Interviewer: The target is thiamine-phosphate synthase from Nitrospirota: MPSIDFKVYLISDRTKTLGRPLSQVIGEAGRAGIAAVQFREKDLTLREQFEFASEIRSAAKQHKMQFFVNDRVDLCLALDAEGVHLPSSGFPVTVAREILGGSKLIGVSCHSMEEVQRAEWEGADFALLGPVYDTPSKRAYGLPLGIDVFKKVRRSAAIPLFAIGGVDRSKLKEVIDAGADGVAVISAILSSPDVYRECRLLMDEMKRLQGV

The starting nanobody, numbered sequentially along its chain, is: QVQLVESGGGLVQAGGSLRLSCAASGRISRFNIMGWYRQAPGKQRELVAAITRKGATRYGDFVKGRFTISRGNAKNTVYLQMNSLSVEDTAVYYCAAHEGYAPYEAVFSPEFWDYWGQGTQVTVSS

Computed backbone of the complex, before any changes:
């Protein structure tokens, strides 16, 4: 049965790599010890997603990264991904679990305690909770949750809970002190001029803060 | 053949505590959700608590933090720790199990549950 061992959950966005190929950036992250990546390229057609995700899947496998596909349960099966990641507007977790069975991981994006409670009850293997901090890309969703809400949700959650939204190295101590099992990042890694070095710094700080 | 066997019921004074246990046999490794219902005389069965294999829990509104459901290491036993008991908690308590995953609200319906125990009496004296 697969497990949630990773502490940094990298989410793809090909438009945020400073012009570098996404597979190269993900490969650098994997070489630095990032152990999980979500393929999330929502604006592509299904055929484009399949072709691109196949390339990224190969890079992830080469570096022993667990591979997750955003939203598309069918792509998860077609690419033999380790799991699917469901957005809040995606399939109910019970439906995805029925299709995937027990051998695939399900991650869920959540924005409230109620959503986390529902996700874990219905069979999710881990959850992202955010946005924790203010970010320009998330202003349309209202105010950030804040670290106090995250801490409250962590206390009651039965599955691993990752902090997302405005999280970078400067926020790691605060989110780990609040009990986060890990962090989810996009541009904090993808938009770094030196992806390998940034990932090493993130991984080293995570280990220090979690006592490893 | 699946059997659910409750134990730990009995007579207790108001303000006291009891711990109920339920052991499942048969195809017990396949139970994802286990729980407790209760039925007081003249009332319908109502959810007390439910728990998944991974430890996610649900409670009936009347519990108000007084009861705690937990699941044994082998996942085939479920417990109900009942504290601050009152006369209104007097009922037959039933263990129940369901093999699969289910929508968040499904546990409140008695028809959801695949298997039921015979029940154990809890009597709270004033």
């Amino acid at each position: 049965m697969p497990s949630i061992d990773f502490k940094v959950y990298l989410i793809s966005d090909r438009t945020k790599t400073l012009g570098r190929p996404l597979s190269q950036v993900i490969g650098e992250a994997g070489r630095a010890g990032i152990a999980a990546v979500q393929f999330r390229e929502k604006d592509l057609t299904l055929r484009e997603q399949f072709e691109f995700a196949s390339e990224i899947r190969s890079a992830a496998k080469q570096h022993k990264m667990q591979f997750f596909v955003n939203d598309r349960v069918d792509l998860c099966l077609a690419l033999d991904a380790e799991g699917v990641h469901l957005p809040s507007s995606g399939f109910p977790v019970t439906v995805a679990r029925e299709i995937l069975g027990g051998s695939k991981l399900i991650g869920v994006s959540c924005h409230s305690m109620e959503e986390v409670q529902r996700a874990e009850w219905e069979g999710a293997d881990f959850a992202l909770l955010g946005p924790v901090y203010d970010t320009p890309s998330k202003r349309a969703y209202g105010l950030p949750l804040g670290i106090d809400v995250f801490k409250k949700v962590r206390r009651s959650a039965a599955i691993p809970l990752f902090a997302i939204g405005g999280v970078d190295r400067s926020k790691l101590k605060e989110v780990i002190d609040a009990g986060a099992d890990g962090v989810a990042v996009i541009s904090a890694i993808l938009s770094s001029p030196d992806v390998y070095r940034e990932c090493r710094l993130l991984m080293d700080e995570m280990k220090r803060l979690q006592g490893v | 053949q699946v059997q659910l066997v409750e134990s730990g019921g009995g007579l207790v004074q108001a303000g006291g505590s009891l711990r109920l246990s339920c052991a499942a046999s048969g195809r017990i490794s396949r139970f994802n959700i286990m729980g407790w219902y209760r039925q007081a005389p003249g009332k319908q069965r109502e959810l007390v608590a439910a728990i998944t294999r991974k430890g996610a829990t649900r409670y009936g509104d009347f519990v108000k933090g007084r009861f705690t459901i937990s699941r044994g290491n082998a996942k085939n036993t479920v417990y109900l720790q009942m504290n601050s008991l009152s006369v209104e908690d007097t009922a037959v308590y039933y263990c129940a199990a369901h093999e699969g995953y289910a929508p968040y609200e499904a546990v409140f319906s008695p028809e959801f549950w695949d298997y039921w125990g015979q029940g154990t009496q809890v009597t709270v004296s004033s």

Designer: Every structure and effect on binding here comes from computation, not experiment.

Interviewer: In round one, what's the likely effect of A56K+Y104D?

Designer: Likely a large loss in binding. In the starting design, our reference, A56 in CDR2 rests against target E120 and W121. Binder Y104 in CDR3 lies on the target's helical Q117, R118 and W121, with a backbone hydrogen bond to E122. The variant cannot be placed reliably. Adding charges while removing an aromatic ring may spoil that packing, but neither replacement can be blamed alone.

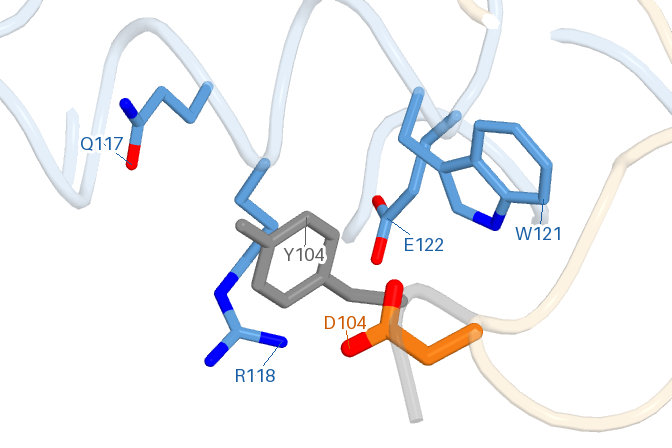
Y104D beside target Q117, R118, W121 and E122, with the old side chain gray, the new one orange and target residues blue. Throughout, dashed lines are the polar contacts of just the one model drawn; the discussion ignores those that don't recur across predictions.

Interviewer: Would A56R be a gain or a loss for binding?

Designer: A predicted loss. Arginine forms a salt bridge with target E120 and a hydrogen bond to the backbone of target S156, but gives up alanine's contact with W121. A small side chain close against that tryptophan seems worth more than the added polar bonds.

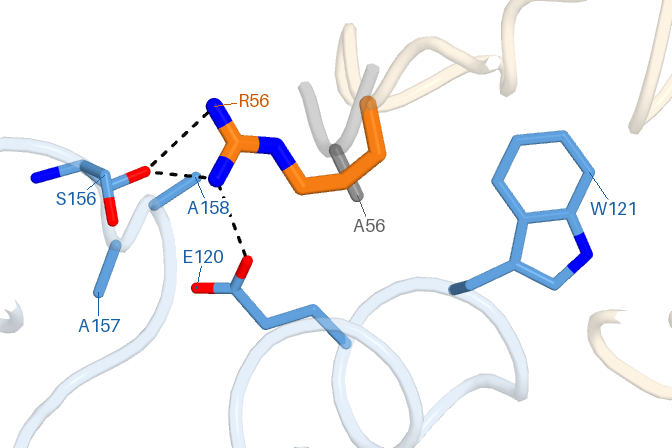
A56R with target E120, W121 and S156.

Interviewer: Before I put T52N on the order sheet, does it hurt binding?

Designer: No, it's predicted to help. Threonine at this CDR2 position simply leans on target W121. Asparagine keeps that contact and adds hydrogen bonds to the backbone of target E120 and W121, while binder K54 gains contact with target I159. The amide probably anchors the loop without sacrificing packing. T52N joins the reference.

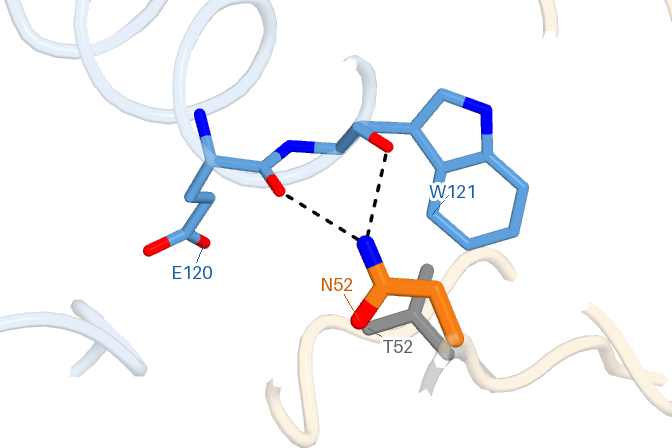
T52N with target E120 and W121.

Interviewer: Hypothetically, would G100K make binding worse or better?

Designer: Neither, by prediction. The CDR3 glycine has no stable contact with the target, and lysine reaches target E98 to form a salt bridge. The cost of shedding water and restraining a flexible side chain may offset the attraction. The reference keeps glycine.

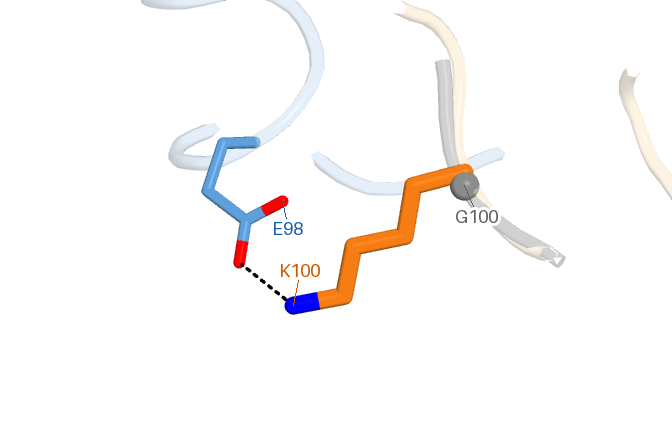
G100K with target E98.

Interviewer: Does binding survive K54F+P103S intact?

Designer: No, it's expected to weaken sharply, and no trustworthy bound arrangement emerges. In the reference, K54 in CDR2 pairs with target D125 and lies against I159, while P103 in CDR3 only grazes target T94, W121 and E122. Phenylalanine cannot make the salt bridge, and serine may loosen the loop, but this round doesn't separate those effects.

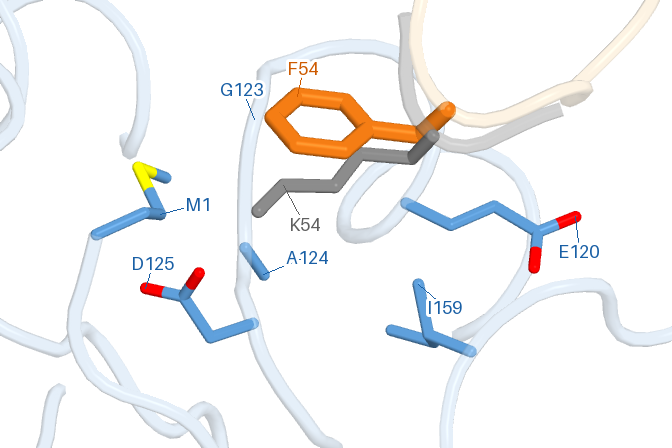
K54F with target G123, A124, D125 and I159.

Interviewer: What's the likely effect of I33W?

Designer: Likely a large loss. I33 in CDR1 is one of several binder residues gathered around target W121. With tryptophan there, the model finds no convincing complex. I infer that the bulky ring crowds the space the target's own tryptophan needs.

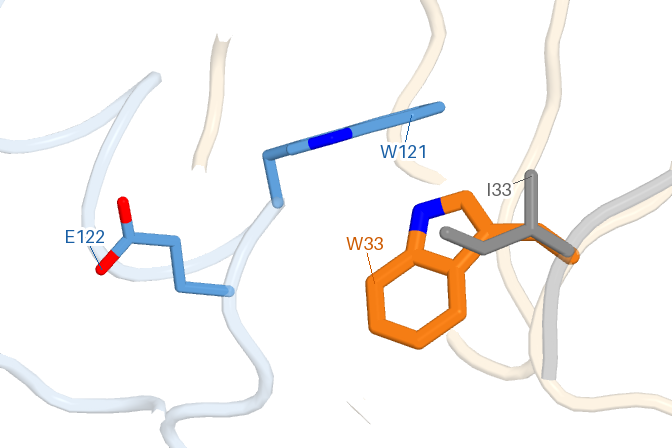
I33W with target W121 and E122.

Interviewer: Would Y101L be a gain or a loss?

Designer: A loss in modelled binding. This CDR3 tyrosine spans target R97, E122 and G123, whereas leucine reaches only R97. Binder Y104 picks up packing against target E122, but binder K54 loses target I159. The broad, flat ring apparently covers this patch better than a shorter, branched side chain.

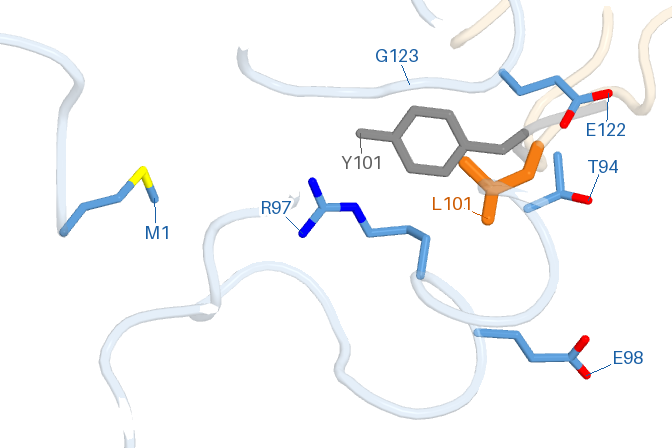
Y101L with target R97, E122 and G123.

Interviewer: Before I order F112N, does it hurt binding?

Designer: No, it improves predicted binding. Neither phenylalanine nor asparagine at this CDR3 position makes a lasting contact with the target, so the contacts don't explain the gain. The reference now carries T52N+F112N.

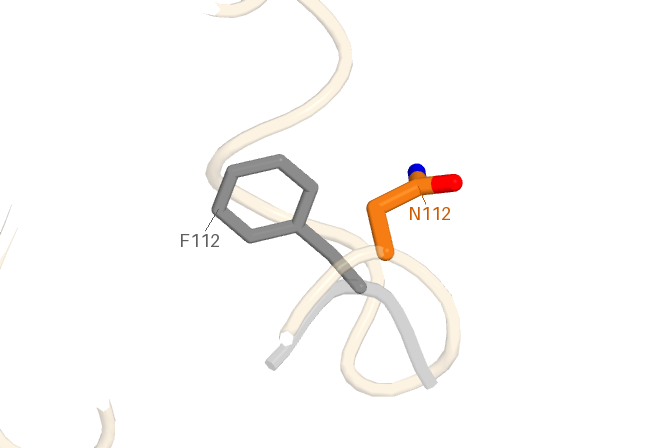
F112N, with no target residue close enough to be drawn.

Interviewer: Would T57P make this a worse binder or a better one?

Designer: Much worse, in the prediction. Either residue at this CDR2 position merely brushes target W121, but with proline the neighbouring binder A56 loses its packing on that tryptophan. Proline restricts the backbone and removes an amide hydrogen, so it may distort the segment that holds A56 in place.

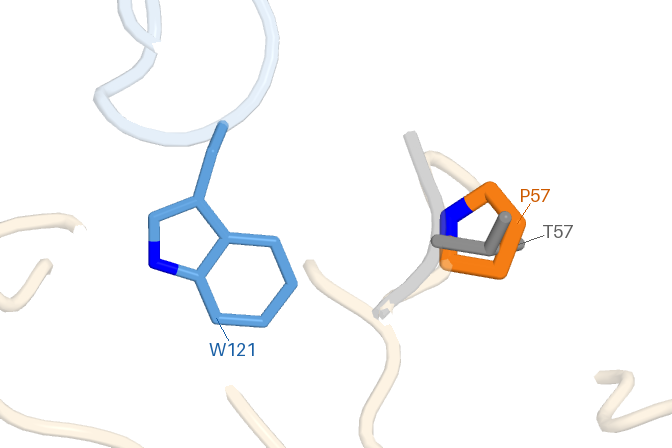
T57P with target W121.

Interviewer: Does binding survive R58S+E105D intact?

Designer: No, computed binding falls steeply. In the reference, R58 in CDR2 lies against target W121, and E105 in CDR3 forms a salt bridge with target R118 while sitting near the like-charged E122. The variant has no dependable placement. Both side chains get shorter, so either contact could suffer, and this pair alone can't tell us which.

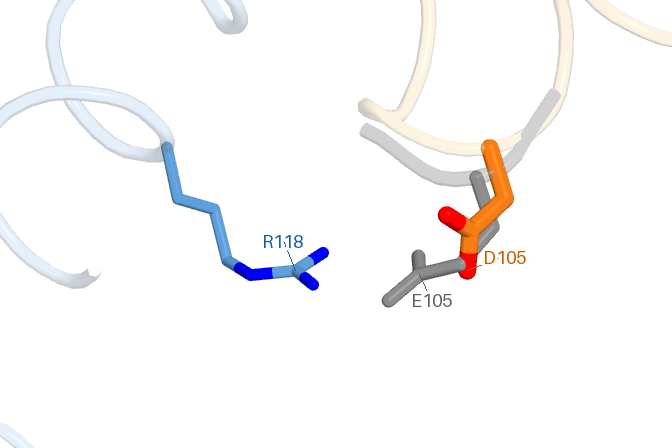
E105D with target R118.

Interviewer: What's the likely effect of P103G?

Designer: Likely a loss. The CDR3 proline only skims target T94, W121 and E122, and glycine actually gains a backbone hydrogen bond to W121. Proline's value may lie in holding the loop's shape, since a more flexible loop costs more to order on binding.

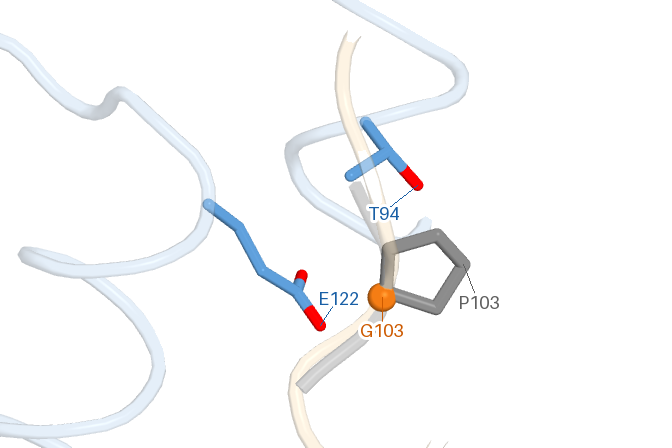
P103G with target T94 and E122.

Interviewer: Would K54Y be a gain or a loss?

Designer: A predicted loss. Tyrosine removes a positive charge near target R97 and rests on G123 and I159 in the target's loops. However, the salt bridge to target D125 becomes a hydrogen bond, and binder Y101 loses contact with target E122. The charge pair seems to matter more than the nearby repulsion, which also fits the round containing K54F.

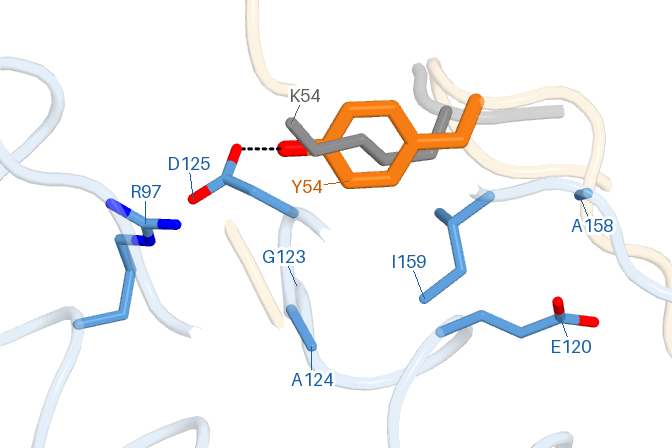
K54Y with target R97, G123, D125 and I159.

Interviewer: Before I put I33T on the order sheet, does it hurt binding?

Designer: No, it's essentially neutral in the model. Threonine touches target W121 as isoleucine does. Both are compact and branched near the backbone, so with I33W in mind, this position appears to tolerate some polarity more readily than bulk. The reference keeps isoleucine.

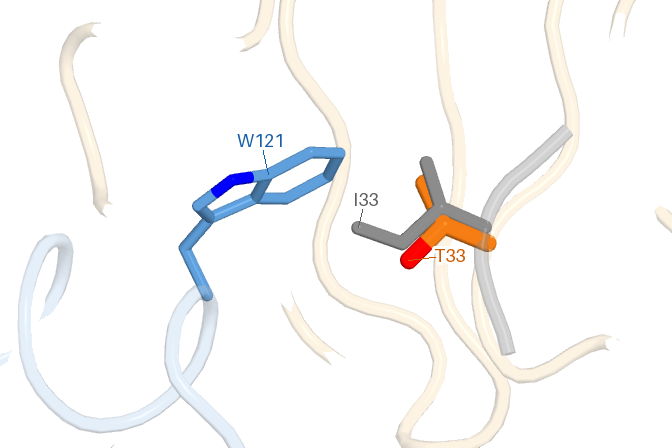
I33T with target W121.

Interviewer: Hypothetically, would A102V+Y104M make binding worse or better?

Designer: Neither, as computed. In CDR3, A102 lightly touches target T94, W121 and E122, and valine there makes a backbone hydrogen bond to W121. Methionine at 104 loses target Q117 but retains the packing on R118 and W121 and the backbone bond to E122. A sizeable hydrophobic side chain may suffice there, though the replacements could also offset each other. Neither is carried forward.

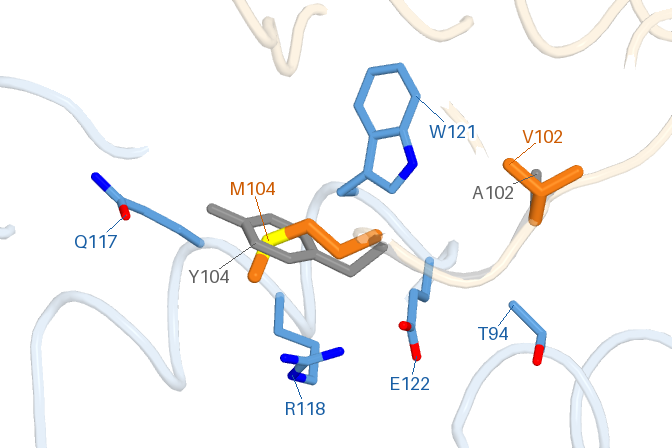
A102V+Y104M with target T94, Q117, R118, W121 and E122.

Interviewer: Does binding survive R58I intact?

Designer: No, it's predicted to weaken greatly. Isoleucine still touches target W121, but binder K54 loses target I159 and binder Y104 loses target Q117. Arginine's long chain and flat, charged tip may suit the tryptophan ring and help seat the whole binder. That makes R58S a plausible contributor to the earlier paired loss.

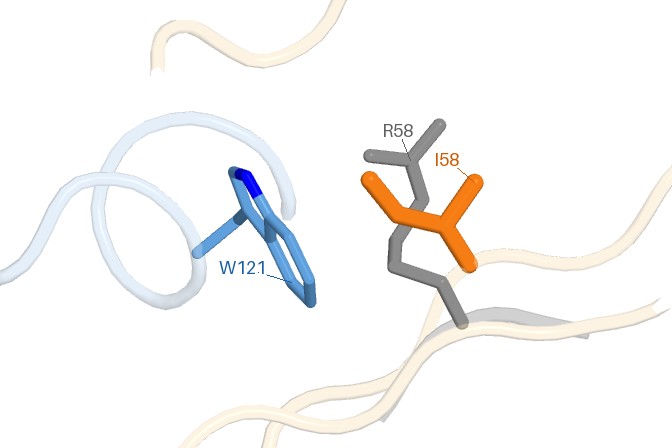
R58I with target W121.

Interviewer: What's the likely effect of G100K+E105D?

Designer: Likely a gain. Lysine again gives position 100 a salt bridge to target E98. Aspartate at 105 keeps the bridge to target R118 and no longer sits close to the negative E122. G100K alone is neutral on an earlier reference, which suggests that relieving the repulsion helps, but E105D is never tested alone, so the credit belongs to the pair. Both join the reference.

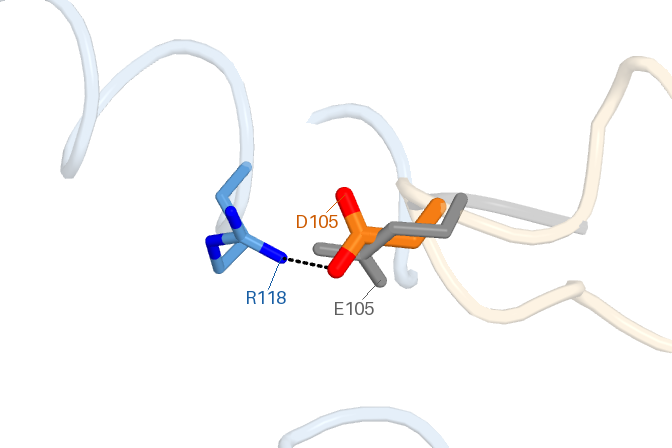
E105D with target R118.

Interviewer: Which design comes out best overall?

Designer: The one with T52N+G100K+E105D+F112N. Its predicted binding is far better than the starting design's, and its interface is modelled with confidence. Its sequence is: QVQLVESGGGLVQAGGSLRLSCAASGRISRFNIMGWYRQAPGKQRELVAAINRKGATRYGDFVKGRFTISRGNAKNTVYLQMNSLSVEDTAVYYCAAHEKYAPYDAVFSPENWDYWGQGTQVTVSS

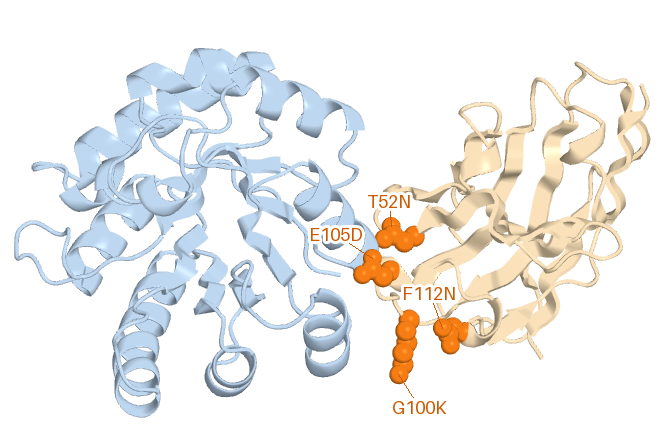
The whole final complex, with the target pale blue, the binder pale orange and the side chains that differ from the start as orange spheres.

Interviewer: What does this target want from a binder?

Designer: The predictions favor a close fit around target W121, supplied by binder I33, A50, N52, A56, R58, Y104 and V107. That means compact side chains at 33 and 56, asparagine at 52 to bond with the target backbone, arginine at 58, and probably a large hydrophobic residue at 104. Beside these, tyrosine at 101 covers target R97, E122 and G123.

Around that centre, they favor matched charges: binder K54 with target D125 and, taken together, binder K100 with target E98 and binder D105 with target R118. They also prefer asparagine to phenylalanine at binder position 112, for no reason the contacts reveal.

In the binder, they disfavor great bulk at 33, proline at 57, glycine at 103, and trading the charge at 54 for an aromatic ring. An extra salt bridge or hydrogen bond does not guarantee better predicted binding, particularly if it costs packing against target W121.